The target is cellulose synthase from Burkholderiales, possibly a single domain of it: MESIIQILKLNDLKSGVSRKTGNPYEMQDAECLLLKEDGSIDQVGVLQVPKSLRDKALPGVYTGSFALHSNFASRRIEAVLTDLTPVPPGTYGTPKAPNPAKQA

The starting design is a 73-residue minibinder: QNYEVYQEILDRIIASDPNLKREYIEYEVVDVKPEDYKDGRFAFIFIVKKGSSEKKLELLFEGNSAKLREIPQ

Co-folded model of the target and the binder:
């Protein structure tokens, strides 16, 4: 399944050792807007970015691919990001009226 | 400096909040500073211009919401 995502900022990598399992872990979140097809904001939140996509998760607009996955610790079924496909700025229409200063 | 991505962020936020001054959409982003506050909240500090008018706007992310406000220069 796919969604339109605007990545605002990739947060710092969090790492440590699980107190429950004793195993090392890494986690990294991105501050995001989920967009509707008309470019309006659907939701605001943080999205866990898998290690394989950390180099792709720069600020910008993407088509994000997701899969359902069971969270090990919470047992909640969550959407997990599986791919990011960049989209050029302006592709999903901004609801902005033309800026007179920019049109001159 | 290319601020197109940040302009897009700001424009979407302004469009999504009918309580904001509509005039903000006329401003162009000329600088952006990401800010990680001590309490863990994240914000963008935008410097925006329209002609000789310059404003500082804070976009604060908290929980599942984003709130834009003007900060005194």
């Amino acid at each position: 399944m796919e969604s339109i995502i605007q990545i605002l900022k990739l947060n710092d990598l969090k790492s440590g050792v699980s107190r429950k399992t004793g195993n090392p872990y890494e986690m990294q979140d991105a501050e995001c807007l989920l967009l509707k097809e008309d470019g309006s904001i659907d939701q605001v939140g943080v999205l866990q970015v898998p290690k394989s996509l950390r180099d792709k998760a720069l600020p910008g607009v993407y088509t994000g691919s997701f899969a359902l996955h069971s969270n090990f610790a919470s047992r909640r079924i969550e959407a997990v990001l599986t791919d990011l496909t960049p989209v050029p700025p302006g592709t999903y229409g901004t609801p902005k009226a033309p800026n007179p200063a920019k049109q001159a | 400096q290319n601020y197109e991505v940040y302009q897009e962020i700001l424009d979407r936020i302004i469009a999504s909040d009918p309580n904001l001054k509509r005039e903000y959409i006329e401003y162009e982003v000329v600088d952006v500073k990401p800010e990680d506050y001590k309490d863990g909240r994240f914000a963008f500090i935008f410097i925006v211009k329209k002609g000789s008018s310059e404003k500082k706007l804070e976009l604060l992310f908290e929980g599942n919401s984003a709130k834009l406000r003007e900060i005194p220069q």

The site spans the target's strands (Q6, L8, K9, E31, L33, L35, V44, G60), its loops (G39, I41, P59, P89 to K96) and helical K102. The binder lays its first helix against it, while F42, F44 and F61 reach in from the binder's strands. All structures and binding outcomes here come from prediction, and none from measurement.

The predicted affinity class for E28N+F61K is severely compromised relative to the starting design, and the mutant has no reliable pose. Binder F61 ordinarily rests on target L8 and V44, and E28 lies against target K102. A lysine among hydrophobic side chains is the likelier problem, although the lost acid may contribute.

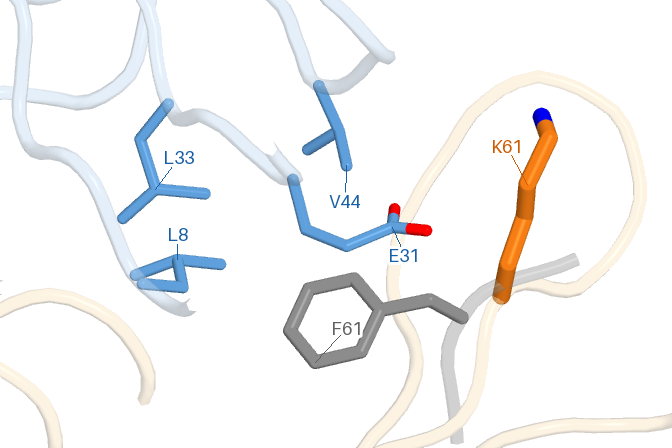
F61K overlaid on the earlier pose near target L8, E31, L33 and V44, with the old side chain gray, the new one orange and target residues blue. These views use one predicted model apiece and draw its polar contacts as dashes; the discussion ignores those that don't recur across predictions.

The expected effect of E4K+I9M on affinity is detrimental. In the binder's first helix, E4 leans on target P89 and I9 fits against target Q6 and L8. Methionine is hydrophobic but more flexible than isoleucine, and lysine reverses the charge at position 4. The mutant's placement is too uncertain to say which matters.

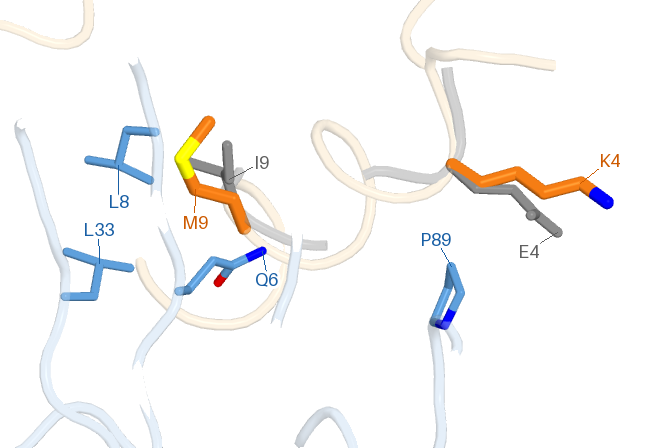
I9M and E4K overlaid on the earlier pose near target Q6, L8, L33 and P89.

Against the target, I9R+E28N makes for a worse predicted binder, again without a dependable pose. Arginine brings a charge to the spot where I9 covers target L8, and asparagine removes the acid beside target K102. With both methionine and arginine appearing in weaker mutants, position 9 may prefer a compact, branched side chain.

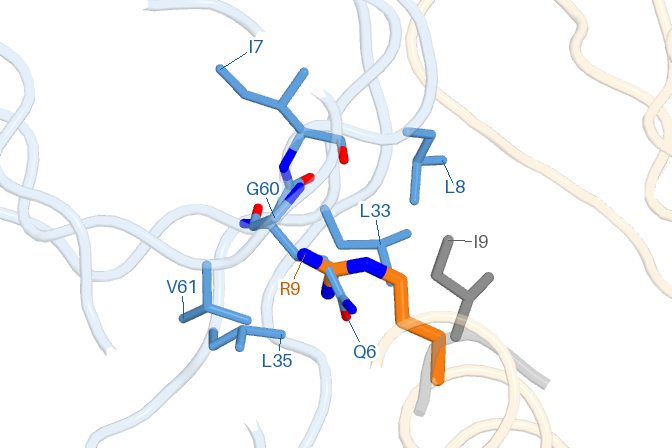
I9R overlaid on the earlier pose near target Q6, L8, L33 and L35.

For the D11T+D36P variant, the computed strength of binding shrinks, and the pose is unresolved. Binder D11 forms a salt bridge with target K96, and D36 forms one with target K9. Neither replacement can pair with a lysine, and proline may also distort the binder's first strand. The starting design remains the running best.

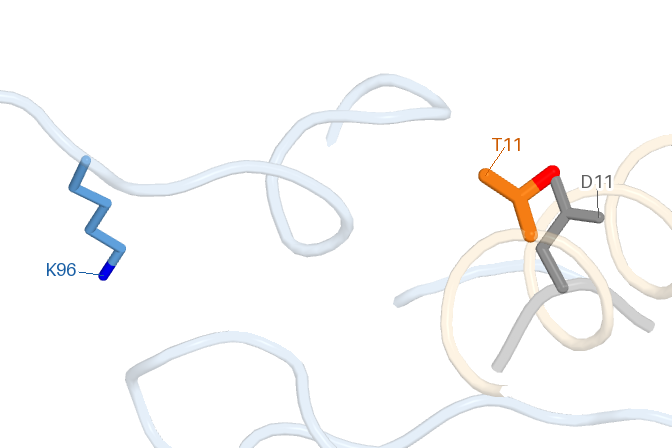
D11T beside target K96.

I25V+P34D is evaluated for its effect on binding, and the prediction is strongly favorable. In the binder's second helix, I25 lies against target K96, whereas the smaller V25 makes a backbone hydrogen bond to target K102. On the first strand, D34 only grazes target K9, as proline does, but adds a complementary charge near it. Binder E8 gives up its packing on target P89. These small shifts do not fully explain the gain, and neither mutation can claim it alone. Both are carried into the running best.

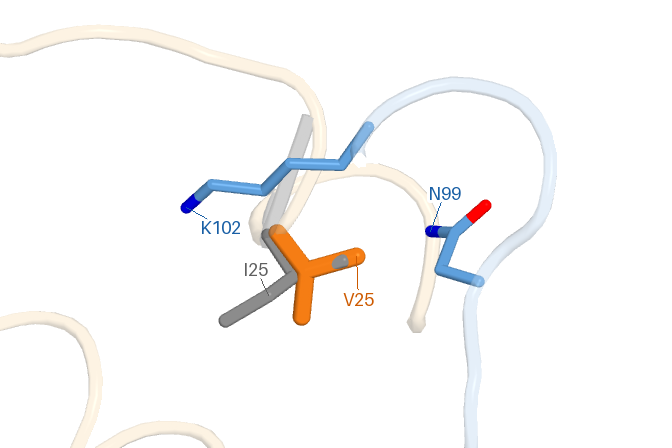
I25V near target N99 and K102, with the old binder overlaid on the new pose.

It would seem from the prediction that V5A+E28D leaves affinity much higher. In the first helix, V5 touches target P59 and G60, while A5 keeps only P59, and neighboring binder Y6 now reaches P59 too. Trimming the side chain may let the helix settle against this loop. Binder E28 has no lasting contact going into this mutant, but the shorter D28 lies against target K102, an acid beside a base. The pair joins the running best, with the credit undivided.

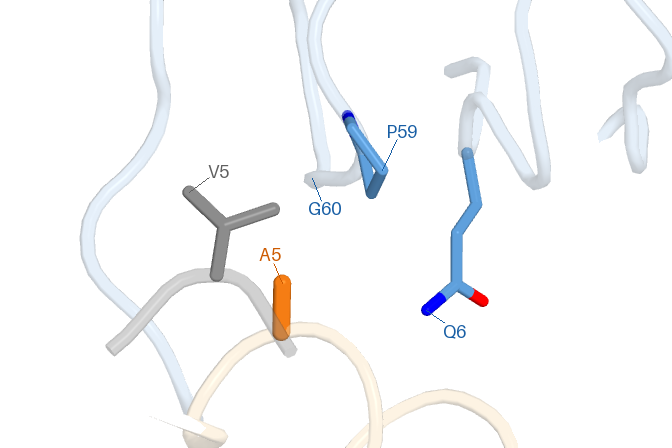
V5A beside target Q6, P59 and G60.

The predicted affinity class for D31S+E35V is essentially unaltered. These positions on the binder's first strand make no lasting contact with the target before or after, which probably explains why both acids can go. The running best stands.

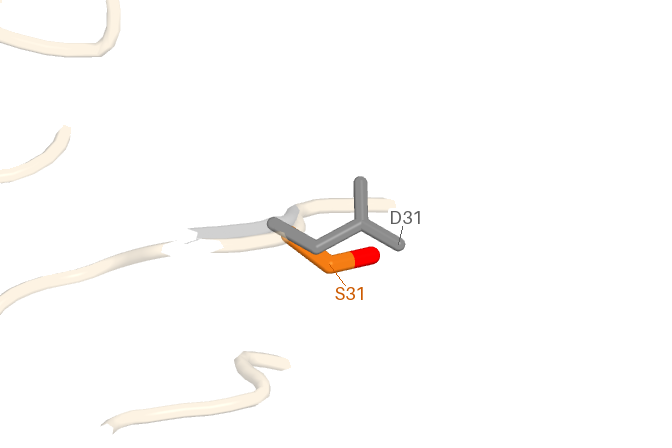
D31S, with no target residue close enough to draw.

The modelled effect of Q7S+F42Y on affinity is sharply detrimental, and no trustworthy pose emerges. Binder Q7, in the first helix, merely brushes target K102, while F42, on the second strand, lies against target K9 and E31. The added hydroxyl may crowd that fit, but the serine cannot be cleared of blame.

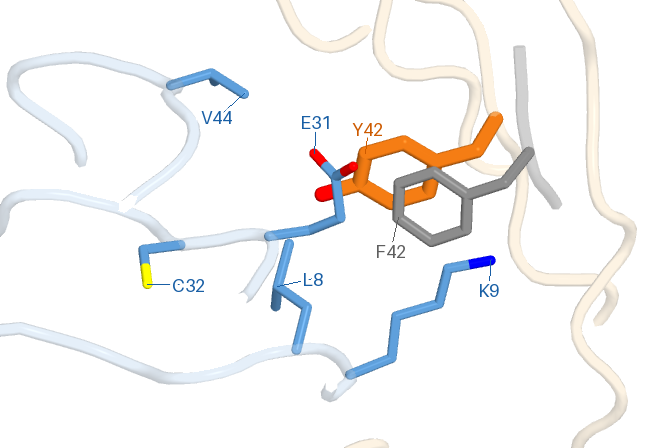
F42Y among target L8, K9, E31 and V44.

Against the target, D17N+V25A makes for a much worse predicted binder. Loop position 17 has no steady partner with either residue. V25 by now only skims target K96, and alanine loses that touch, while binder Y6 comes away from target P59. The direct loss is small for such a drop, so valine may help hold the binder's shape, or the loop's charge may matter.

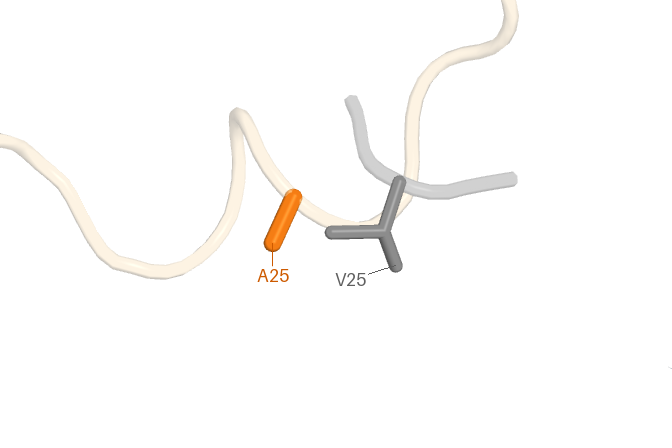
V25A, with no target residue close enough to draw.

For the Q7S+E26K variant, the expected strength of binding shrinks greatly, leaving the binder without a settled position. Q7 has only its faint contact with target K102, and E26, in the second helix, has no steady one, so the contacts explain little. Q7S recurs in a much weaker mutant, but reversing a charge against a lysine-rich site is also suspect.

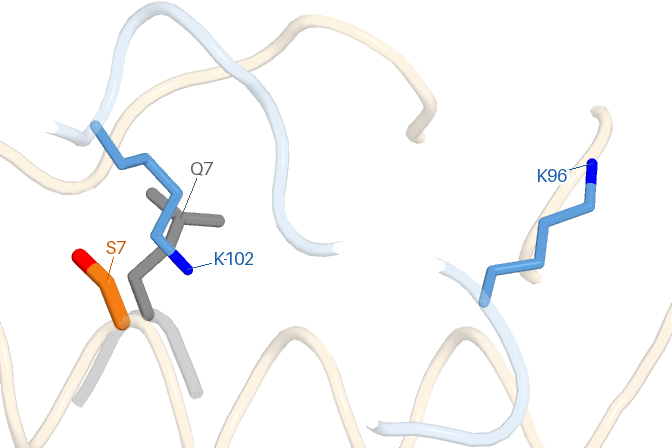
Q7S near target K96 and K102.

E26K+F61G is evaluated for binding, and the computed call is strongly unfavorable, with no credible pose. Glycine removes the ring that covers target L8 and V44 and may loosen the binder's third strand. That is a plausible cause, though the charge reversal at position 26 is present here too.

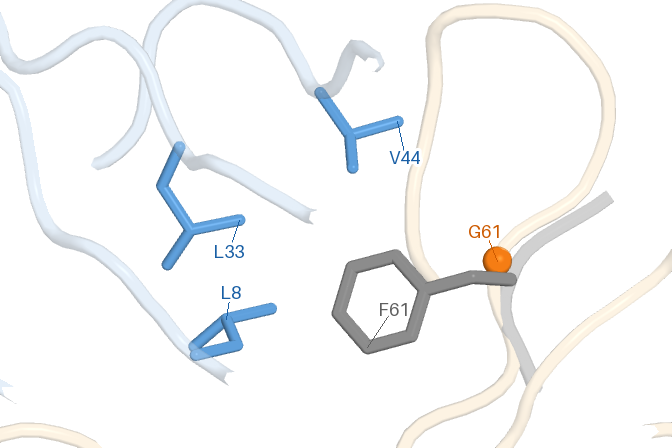
F61G near target L8, L33 and V44.

It would seem that D11I+F61I leaves modelled affinity far lower. Binder I61 still meets target L8 but no longer reaches V44. Where D11 rests on target K96, I11 only grazes T94, P95 and K96 and offers no charge. Taken with the lysine and glycine mutants, this suggests that position 61 needs the reach of a ring as well as hydrophobicity.

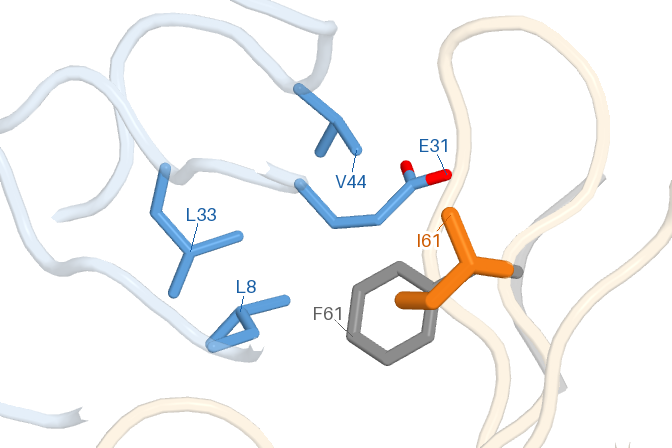
F61I among target L8, E31, L33 and V44.

The predicted affinity class for A15I+D36Y is badly compromised, and the placement is unreliable. Binder A15, in the first helix, sits against target P95, where isoleucine may be too bulky. Tyrosine cannot keep the salt bridge from D36 to target K9, a pairing the earlier proline also rules out.

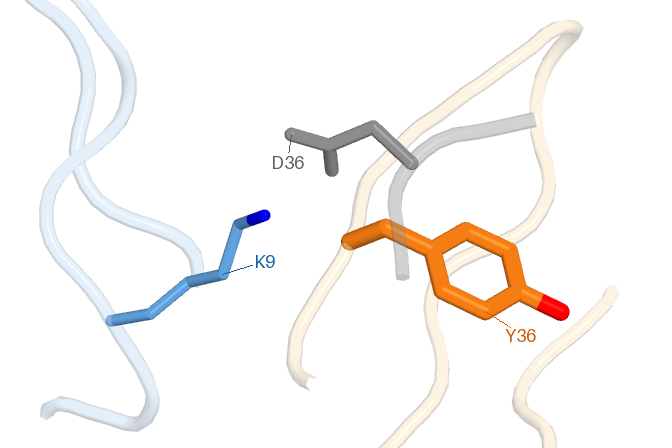
D36Y overlaid on the earlier pose beside target K9.

The expected effect of E4S+A15G on affinity is heavily detrimental, and the binder adopts a different pose. Binder E4 and A15 rest on target P89 and P95 respectively, and neither smaller replacement holds a contact. Glycine also tends to destabilize helices. These proline contacts may help keep the first helix in register.

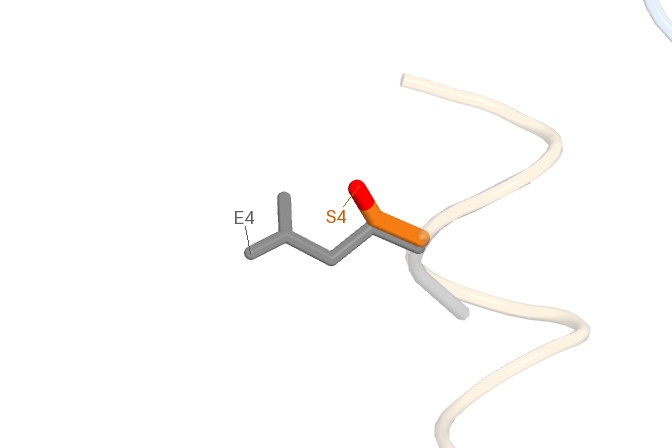
E4S with the old binder overlaid on the new pose and no target residue close enough to draw.

Against the target, E8A+F44N makes for a far worse predicted binder, with no well-defined pose. Binder E8 hydrogen-bonds to the backbone of target G90, which an alanine side chain cannot do. On the second strand, asparagine puts a small polar group where F44 covers target L8. Either loss could be enough.

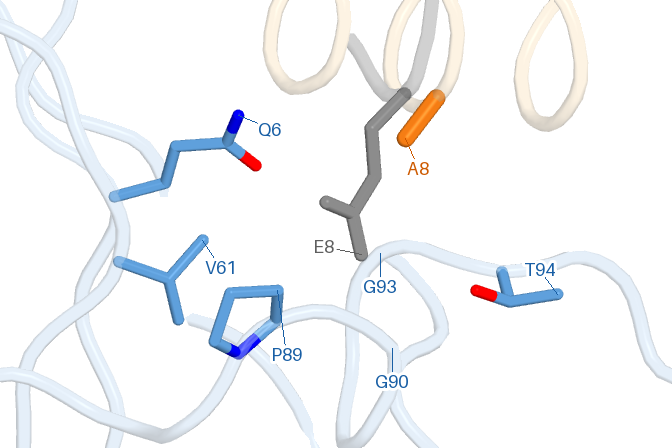
E8A near target Q6, V61, P89 and G90.

For the E4S+E8L variant, the computed strength of binding falls steeply, and the pose is uncertain. Serine shortens the side chain that meets target P89, and leucine has bulk but no way to hydrogen-bond to target G90. The first helix probably loses its grip on this loop, although E4S also accompanies a large drop with E8 intact.

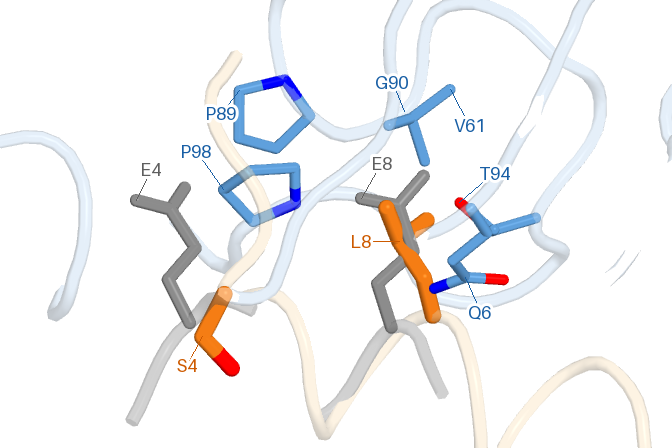
E8L and E4S overlaid on the earlier pose near target Q6, V61, P89 and G90.

E4K+F42H is evaluated for binding, and the forecast is strongly unfavorable, without a convincing pose. Lysine again replaces the acid beside target P89, and histidine offers a smaller, more polar ring to target K9 and E31. Like the tyrosine mutant, this is consistent with a preference for a nonpolar ring at position 42, without isolating it.

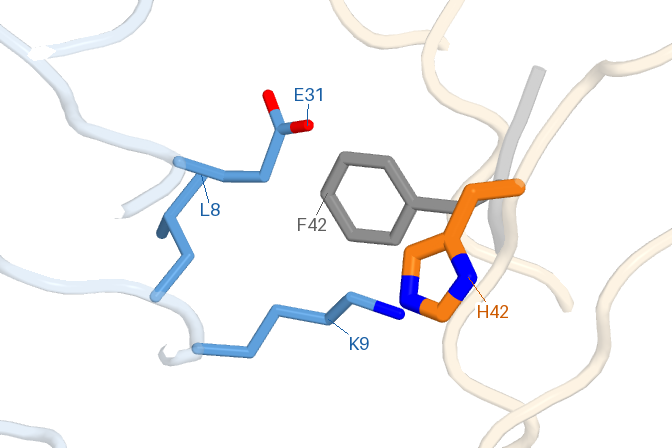
F42H overlaid on the earlier pose near target L8, K9 and E31.

It would seem that D11Q+V25D leaves predicted affinity much lower. Neither new residue holds on to target K96, so moving the acid from position 11 to position 25 does not appear to compensate. Binder I13 gains contact with target I41, but Y6 leaves target P59, as it does in the V25A mutant. That repetition hints that V25 supports the fit indirectly.

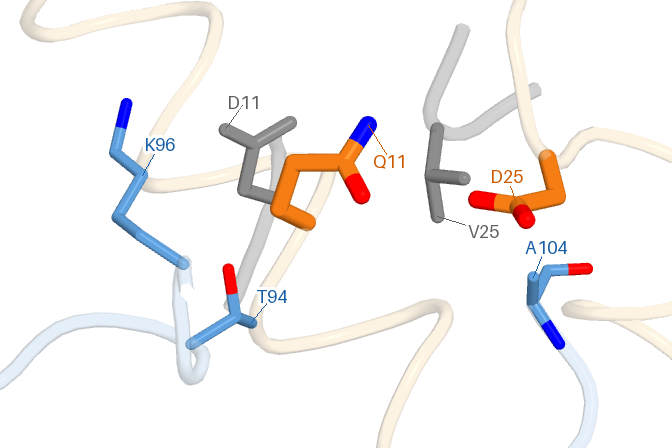
D11Q and V25D near target T94, K96 and A104.

The best design overall carries V5A+I25V+E28D+P34D, and it is predicted to bind far better than the start, with a confidently modelled interface: QNYEAYQEILDRIIASDPNLKREYVEYDVVDVKDEDYKDGRFAFIFIVKKGSSEKKLELLFEGNSAKLREIPQ

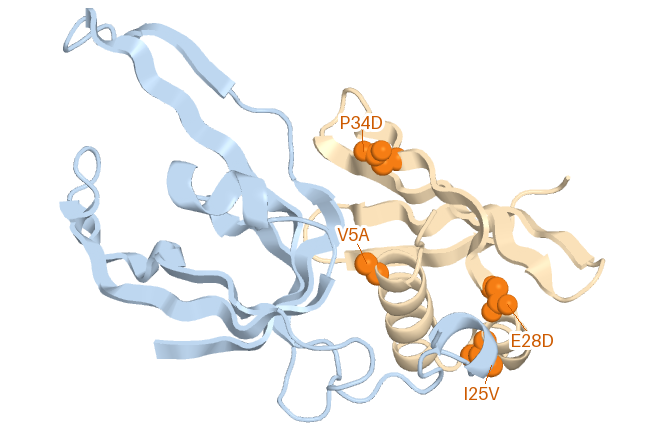
The final complex, with the target pale blue, the binder pale orange and the side chains that differ from the start as orange spheres.

The predictions favor a binder that covers target L8 and V44 with hydrophobic side chains: branched I9 and aromatic F44 on L8, and F61 spanning both. Beside them, F42 lies against target K9 and E31. Acids suit the target's lysines, with D34 and D36 both forming salt bridges to K9 in the final model, D11 against K96 and D28 against K102.

Along the first helix, the favored arrangement has E4 on target P89, E8 hydrogen-bonded to G90, small A5 and aromatic Y6 on P59, and A15 on P95. Binder R12, never varied, hydrogen-bonds to target Q6 and the backbones of G39 and Y92 while lying against L35 and I41. Valine is favored at position 25, and positions 31 and 35 appear tolerant.

The predictions argue against shrinking the phenylalanines or making them polar, removing or reversing the acids at the interface, and moving position 15 to either glycine or a bulky residue. Every mutant changes a pair of positions, so each single-residue preference remains an inference.